# Side-chain swaps in an antibody Fv against an archaeal nucleotidyl transferase domain

Our target was a polymerase nucleotidyl transferase domain-containing protein from a Candidatus Woesearchaeota archaeon: MEHKLYIYEIVLNLLKAENHLRKIAKDLKINHMTIKRALDALVKENVLDVKEQGRNNIFTIKKTLEAQSIVLMAEAYKLMRLLKRHPELKQSISELKKLPTDLIVMFGSYAKGSETKDSDIDIFIETKDKKIREKAKLHSKFSIKIGDYEKENLLIKEIEKNHIILKGVESFYEKNNFFG

Our starting binder was an antibody Fv, with a heavy and a light chain: VH: DVQLQESGPSLVKPSQTLSLTCSVTGDKISSGKLSWIRKFPGNRLEYMGYVSGSSPSDYNPSLKSRISITRDTSKNQYYLDLNSVTTEDTATYYCANRDENYWGQGTLVTVSA VL: DIVLTQSPATLSVTPGNSVSLSCRASQSVFNELHWYQQKSHESPRLLIKFITESLSGIPSRFSGSGSGTDFTLSINSVETEDFGMYFCQQSSLDTETFGGGTKLEIK

The predicted pose of the binder on its target:
């Protein structure tokens, strides 16, 4: 179970940038041969592309339906990791997901994994309904930001780099145009 | 109640380091965030940075190469260091917990030769 | 960085009249727009946070409105104690910025 989750960690690493075997293994602190087998499997499954650059093989995420599917699973896996670290958030996140909105995204230190007990829990909710902000105050540490998804906005760009999607993974990828 | 008070030199020479201390008494700051804000002649305010509980300090990018904001929890004190000052750093410096609206009285620091 | 432009730079008013102070952001700051007051020889104080939320002890004649990039602080029936500087401030990014301020003075 946990050893098979390396596939999602690899996909998440490659969502940030194209990368090569040695760096992926270093970033994830996982044995080189384990990473090589996972990368080869992902290439075979039409998820990754590989290109030679000098002595290195560079891996990138393809824009195939297979790649899109595994990216959605990797995004859902991020929520599972969060809940393992912070089981106390289960109820408040469950209630948050019931709001009548299409996109809810956690960002900031909790999404980066650098949170402390004093950190705010930053939440972006795409909505024009200002009353949603009050309904979203379901935990004392929630810092709720509401607005439109404007791709050139500096906050939206930061959210695209570091996030945990609580609701609306497909909508998020439509809005950021990652798969074109 | 919480009281904040800035302390440090009122005159600093160019190229030196400006060092200020914010002392907190009453010890009831619920959020733990403390910000440094300065006011230039001409009434322009500038956010300098903050420190909170166990979180790393965050800085205004324009100051990032020369600023350090730290805390000493045992003394309930917060510190501002600004390296390599010029006359353009002459300002009134405030420490504040803005969430609860606690502000120091401000301390004027003049940078001159 | 997000630039906040306040207008007018100076606003002269007779006590008892109402005024509106404008703040415009260079991009959406979402709900993260706040208003400060600083009277002569005093420290700043936060009046309104998150566009519309008054802090405890702030007179009801102060109110905030707006969304996205355009924001207004309204003062109904200005009192003599209200004269001073008013600043907007955004916290939508970790790098927070202030507007240039509006000076409210007696006419």
């Amino acid at each position: 179970m946990e050893h098979k989750l390396y596939i999602y960690e690899i996909v998440l690493n490659l969502l940030k940038a194209e990368n090569h075997l040695r760096k992926i293994a270093k970033d994830l602190k996982i044995n080189h041969m384990t990473i090589k087998r996972a990368l080869d499997a992902l290439v075979k499954e039409n998820v990754l592309d590989v290109k030679e650059q000098g002595r290195n093989n560079i891996f990138t995420i393809k824009k195939t339906l297979e790649a899109q599917s595994i990216v959605l699973m990797a995004e859902a896996y991020k929520l599972m990791r969060l809940l393992k670290r912070h089981p106390e958030l289960k109820q408040s996140i469950s209630e948050l997901k019931k709001l009548p909105t299409d996109l809810i995204v956690m960002f900031g230190s909790y999404a980066k994994g650098s949170e402390t007990k004093d950190s705010d829990i930053d939440i972006f909710i795409e909505t024009k309904d200002k009353k949603i902000r009050e309904k979203a105050k379901l935990h004392s540490k929630f810092s709720i930001k509401i607005g439109d998804y404007e791709k050139e906005n500096l906050l939206i760009k930061e959210i695209e780099k570091n996030h945990i999607i609580l609701k609306g993974v497909e909508s998020f990828y439509e809005k950021n145009n990652f798969f074109g | 109640d919480v009281q904040l008070q800035e302390s440090g030199p009122s005159l600093v020479k160019p190229s030196q380091t400006l060092s200020l201390t914010c002392s907190v008494t009453g010890d009831k700051i619920s959020s733990g965030k403390l910000s440094w804000i300065r006011k230039f002649p001409g009434n322009r305010l500038e956010y300098m940075g903050y420190v909170s509980g166990s979180s790393p300090s965050d800085y205004n990018p324009s100051l990032k190469s020369r600023i350090s904001i730290t805390r000493d929890t045992s003394k309930n004190q917060y510190y501002l260091d600004l390296n390599s000052v010029t006359t353009e750093d002459t300002a009134t410096y405030y420490c504040a917990n803005r969430d609860e609206n606690y502000w120091g009285q401000g301390t004027l620091v003049t940078v001159s030769a | 960085d997000i630039v906040l432009t306040q207008s007018p730079a100076t606003l002269s008013v007779t006590p008892g009249n109402s005024v509106s102070l404008s703040c415009r952001a260079s991009q959406s700051v979402f709900n993260e727009l706040h208003w400060y007051q600083q009277k002569s020889h005093e420290s700043p104080r936060l009046l309104i946070k998150f566009i519309t939320e008054s802090l405890s002890g702030i007179p009801s004649r102060f109110s905030g409105s707006g969304s996205g990039t355009d924001f207004t602080l309204s003062i109904n029936s200005v009192e003599t104690e209200d004269f001073g500087m008013y600043f907007c401030q955004q916290s939508s990014l970790d790098t927070e910025t202030f507007g240039g301020g509006t000076k409210l003075e007696i006419k």

Numbering runs sequentially along each chain. Every structure here was modelled, and every verdict on binding is a prediction from those models, not a measurement.

The site combined a target strand, I144 through G147, with a neighbouring loop and helical residues including R133, L154 and L155. Light CDR-L1 lay against the strand, CDR-L2 faced target R133, and CDR-L3 met the two leucines. The heavy chain reached target D120. Each variant was built from, and compared with, the best design so far, which we'll call the current lead.

## Variant 1: light F30H and light N31L

This pair was predicted to weaken binding sharply. Light F30 had nestled among target F124, I146, G147, N153, L155 and I156, a mostly hydrophobic pocket, while light N31 hydrogen-bonded to the backbone of target I144 and I146. Histidine is more polar than phenylalanine, and leucine's side chain cannot hydrogen-bond, so either swap might have hurt. The variant could not be placed reliably, and we kept the starting design.

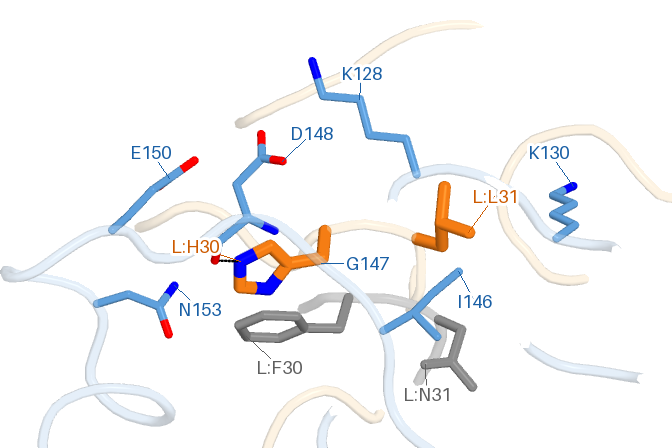
Light F30H and N31L near target I146, G147 and N153, with old side chains gray, new ones orange and target residues blue. In every panel, a dashed line is a polar contact in that particular model; the text goes by what most predictions agree on, which may be fewer bonds.

## Variant 2: light F30L and light E32Y

A steep loss of binding was predicted for these swaps. Leucine kept light position 30 hydrophobic but gave up the broad ring, and tyrosine removed the charge that light E32 had paired with target K145. With no trustworthy model of the complex, we could not tell which mattered more. Neither was kept.

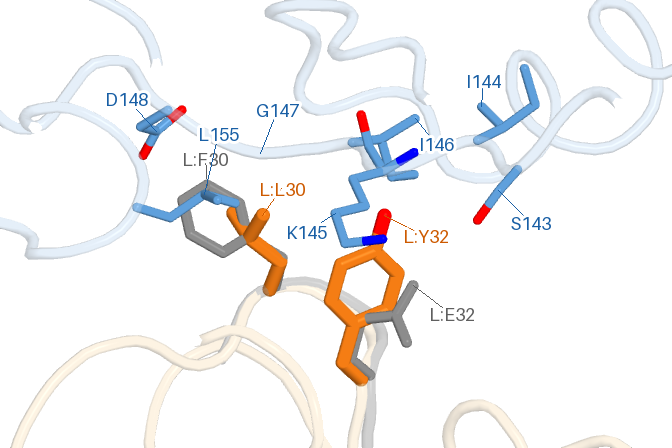
Light F30L and E32Y, laid onto the earlier pose, near target K145, I146 and L155.

## Variant 3: heavy K33Y

On its own, this swap was predicted to impair binding severely. Heavy K33, in CDR-H1, had formed a salt bridge with target D120, which a neutral tyrosine cannot do. The lost charge or the added bulk may have been responsible, but the binder's placement was too uncertain to say. Lysine stayed.

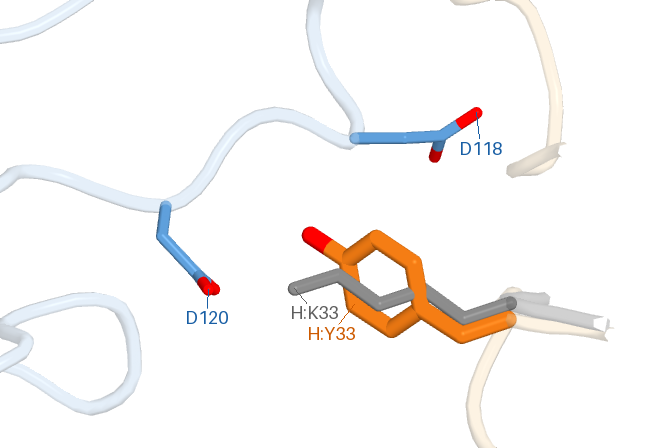
Heavy K33Y, laid onto the earlier pose, beside target D118 and D120.

## Variant 4: light N31S and light F50W

Together, these were predicted to weaken binding greatly. Light N31 and F50 had both rested against target R133. Serine may have been too short to reach the strand backbone as asparagine did, and tryptophan may have crowded the arginine. No dependable pose emerged to test either idea, and the starting design remained the current lead.

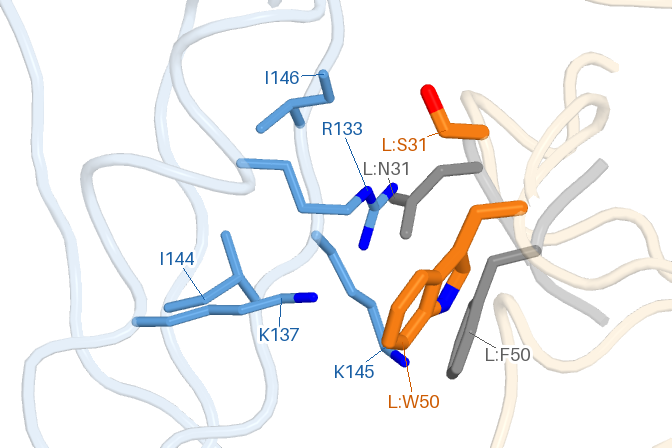
Light N31S and F50W near target R133, I144 and I146.

## Variant 5: light N31Q and light S92L

This combination was predicted to strengthen binding. Light Q31 lay against target I146, giving up asparagine's backbone hydrogen bonds. In CDR-L3, light S92 had only grazed target K145 and L155, whereas leucine settled against L155, plausibly burying more hydrophobic surface.

Elsewhere, heavy Y50 gained a hydrogen bond to target D120, light I2 met target L154, and light F30 reached target E150, while light Q27 let go of target N153. Neither swap could take sole credit, and both went into the current lead.

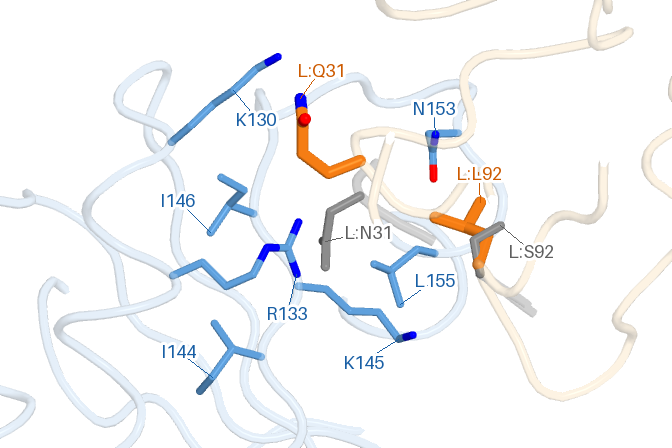
Light N31Q and S92L near target R133, I146 and L155.

## Variant 6: light S28Q

Here a single swap was predicted to improve binding. Light S28 had hydrogen-bonded to target N153 through its own backbone. Glutamine kept that bond and added others, to target E150 and the backbone of D148, so its longer polar side chain probably suited this loop. Light Q27 also regained its bond to target N153, and light Q31 bonded to the backbone of target I146.

Notice that the heavy chain lost polar contacts with target D118 and D120, including the heavy K33 salt bridge. That bridge was evidently dispensable here, so its loss alone may not explain variant 3. We carried light Q28 forward.

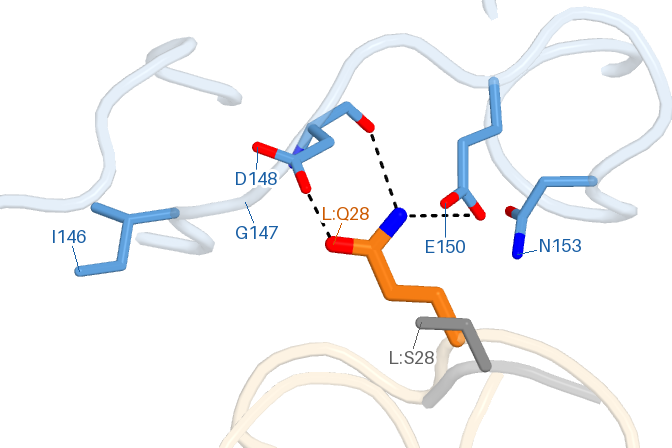
Light S28Q beside target D148, E150 and N153.

## Variant 7: light Q31N and light L93M

These swaps were predicted to impair binding. Restoring asparagine recovered the bond to the backbone of target I144 but gave up packing against I146. Methionine at light position 93 kept leucine's contacts with target L154 and L155 and extended to E158, and light F50 leaned on target R133 again.

On paper that looked like a gain, so the contacts did not readily explain the result. The current lead kept light Q31 and L93.

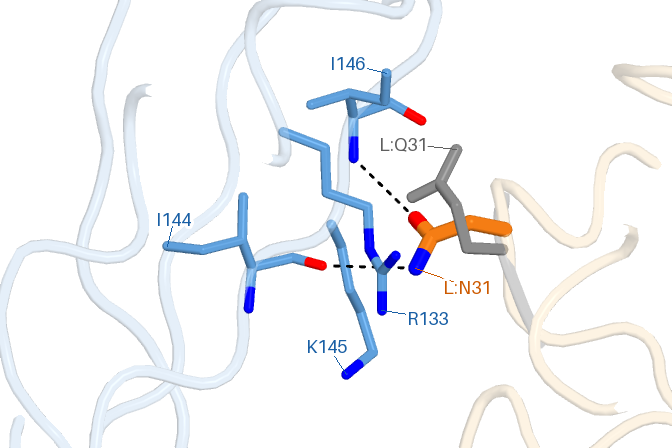
Light Q31N near target R133, I144 and I146.

## Variant 8: light Q31D and light F50Y

The prediction for this pair was much weaker binding. Light D31 formed a salt bridge with target R133 but lost glutamine's packing and hydrogen bond at I146. Light Y50 pressed against R133, which phenylalanine had only brushed, and its backbone bonded to target K130.

Around them, target R133 traded light E53 for light E32, and heavy Y50 regained target D120. Light Q27 and Q28 lost bonds to target N153 and D148, respectively. The new charge pairs may not have repaid that loosened grip on the strand and loop. Both swaps were dropped.

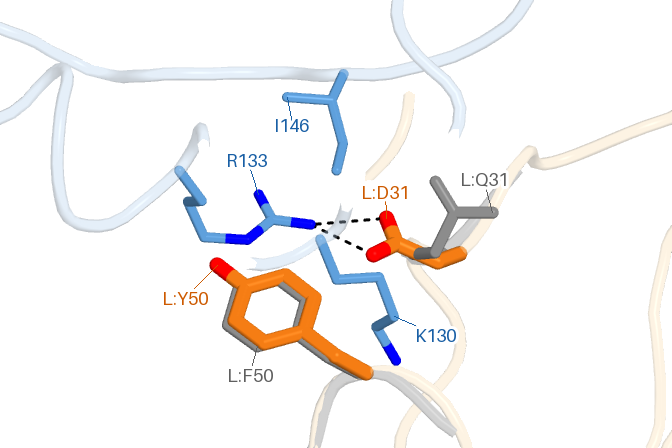
Light Q31D and F50Y near target K130, R133 and I146, with the old binder laid onto the new pose.

## Variant 9: light F50I and light L92F

Binding was predicted to weaken drastically with these swaps. Light F50 had scarcely met target R133, and isoleucine offered that charged residue no polar partner. Light L92 had fitted against target K145 and L155, where a rigid ring may have been too large. The model gave no reliable arrangement, and the current lead stood.

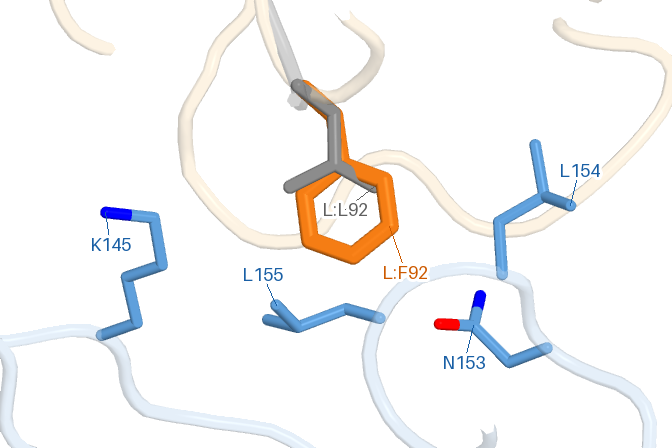
Light L92F, laid onto the earlier pose, near target K145, L154 and L155.

## Variant 10: light E53W and light L93F

This pairing was predicted to impair binding badly. Tryptophan removed the salt bridge between light E53 and target R133, while phenylalanine enlarged the side chain resting on target L154 and L155. Crowding was possible at either spot, though the pose was too doubtful to show it. We kept neither.

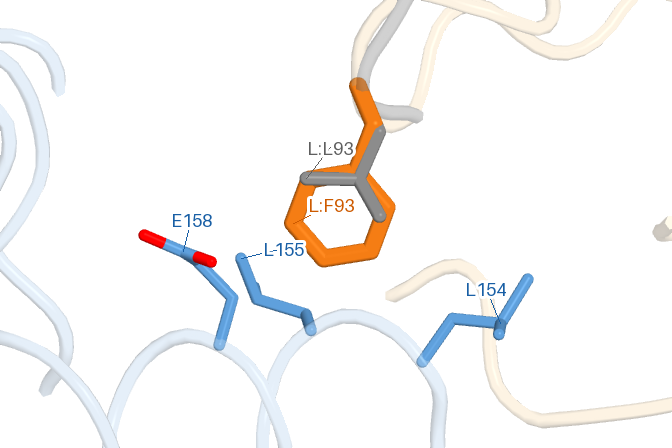
Light L93F, laid onto the earlier pose, near target L154, L155 and E158.

## Variant 11: light Q27L and light F30W

These changes were predicted to weaken binding substantially. Light L27 touched target L154 but could not make glutamine's hydrogen bonds to N153 and the L154 backbone. Light W30 kept phenylalanine's pocket neighbours and added a bond to the backbone of target D148.

However, the whole binder shifted. Light F50 and S91 picked up contacts, while light Q28 lost its bond to target D148 and light Q31 lost its bond to I146 and its packing on R133. The larger ring, the missing glutamine or both may have pulled CDR-L1 out of position. The current lead was unchanged.

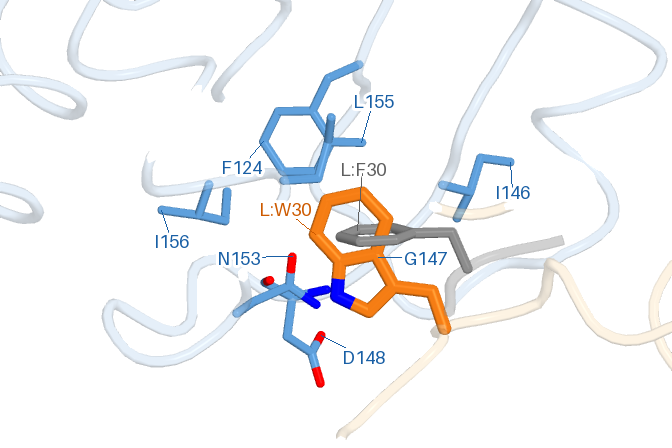
Light F30W among target F124, I146, D148, L155 and I156.

## Variant 12: heavy S54R and light F50Q

With these swaps, binding was predicted to improve. In CDR-H2, heavy R54 lay against target D118, as serine had, with no salt bridge despite the opposite charges. Light Q50 replaced phenylalanine's glancing contact with a hydrogen bond to target R133, while light E53 lost its bridge to that residue.

An amide is a natural partner for arginine, which offered a plausible explanation, but neither swap was tried alone. Both joined the current lead.

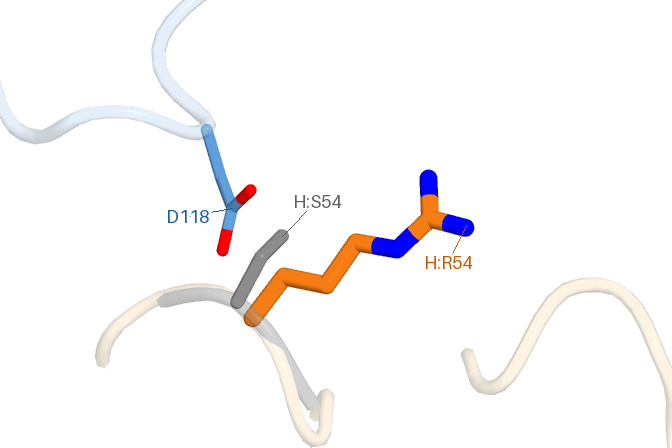
Heavy S54R beside target D118.

## Variant 13: light Q28R and light F30T

A large drop in binding was predicted here. Arginine replaced the amide that had bonded to target E150 and the D148 backbone, and threonine was probably too small and polar for the pocket around target F124 and I156. Those remained guesses, since the complex could not be modelled with confidence. Both swaps were discarded.

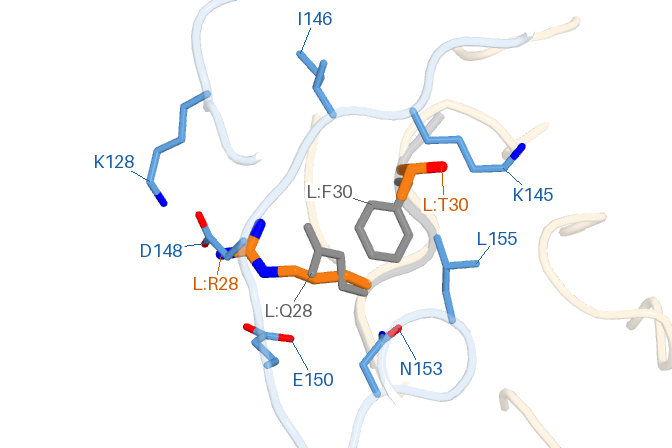
Light Q28R and F30T, laid onto the earlier pose, near target I146, D148, E150 and N153.

## Variant 14: heavy R54F and light E32D

This pair was predicted to leave binding essentially unchanged. Heavy F54 still rested on target D118, suggesting that arginine's charge had mattered little. Light D32 lost glutamate's packing against target K145 but preserved the salt bridge. Light Q31 and L92 gained contacts with target I146 and L154, respectively. With no clear advantage, we stayed with the current lead.

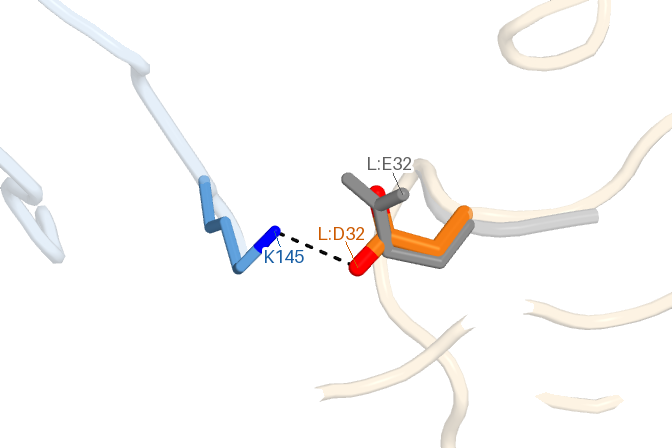
Light E32D beside target K145.

## Variant 15: light Q28E and light F30W

These swaps were predicted to impair binding heavily. Glutamate put a negative charge where glutamine had bonded near target D148 and E150, inviting repulsion, and tryptophan again enlarged the pocket residue. No credible pose was found to separate the effects, and neither swap was kept.

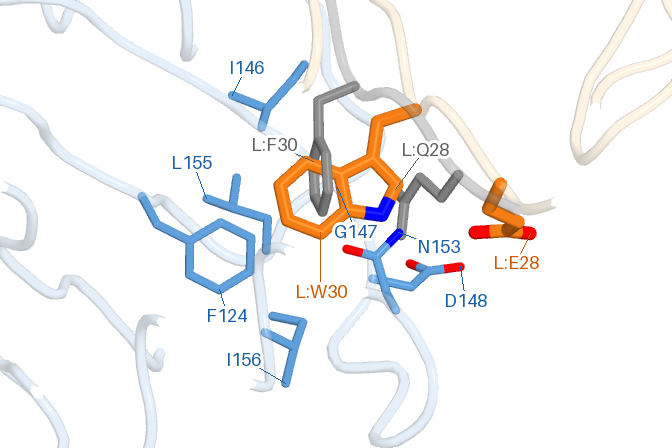
Light Q28E and F30W near target F124, D148, N153 and L155.

## The resulting design

The best design overall was variant 12, carrying heavy S54R and light S28Q, N31Q, F50Q and S92L. Its interface was modelled confidently, and it was predicted to bind far more strongly than the start.

Its sequences were: VH: DVQLQESGPSLVKPSQTLSLTCSVTGDKISSGKLSWIRKFPGNRLEYMGYVSGRSPSDYNPSLKSRISITRDTSKNQYYLDLNSVTTEDTATYYCANRDENYWGQGTLVTVSA VL: DIVLTQSPATLSVTPGNSVSLSCRASQQVFQELHWYQQKSHESPRLLIKQITESLSGIPSRFSGSGSGTDFTLSINSVETEDFGMYFCQQSLLDTETFGGGTKLEIK

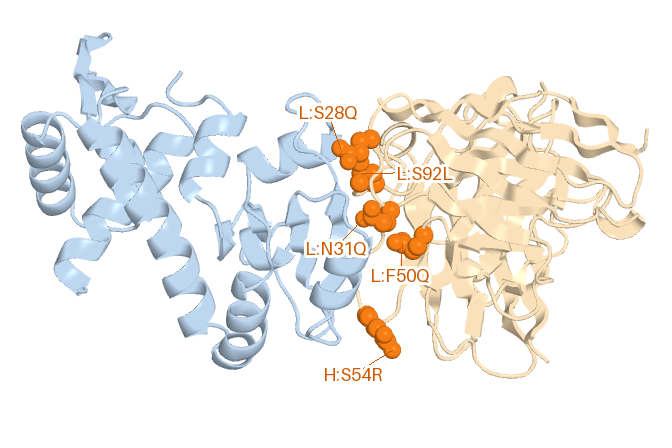
The whole final complex, with the target pale blue, the binder pale orange and side chains that differ from the start as orange spheres.

## What this target wants

The predictions favored an interface carried by the light chain, centred on phenylalanine at light 30 in the hydrophobic pocket. Every replacement there fared far worse, though always alongside another swap. Around it, they favored neutral amides: glutamine at light 27 and 28 for target D148, E150 and N153, at light 31 for the I146 backbone, and at light 50 for R133. Only light S28Q showed its benefit in isolation.

They also favored an acid at light 32 facing target K145, and leucines at light 92 and 93 against the L154 and L155 patch. Heavy 54 appeared tolerant.

The things to avoid, on these predictions, were tyrosine at heavy 33 and, judging from paired swaps, charges at light 28, aspartate at light 31, and aromatic rings at light 92 or 93. An added contact was a poor bargain when CDR-L1 lost its hold on the target's strand and loop.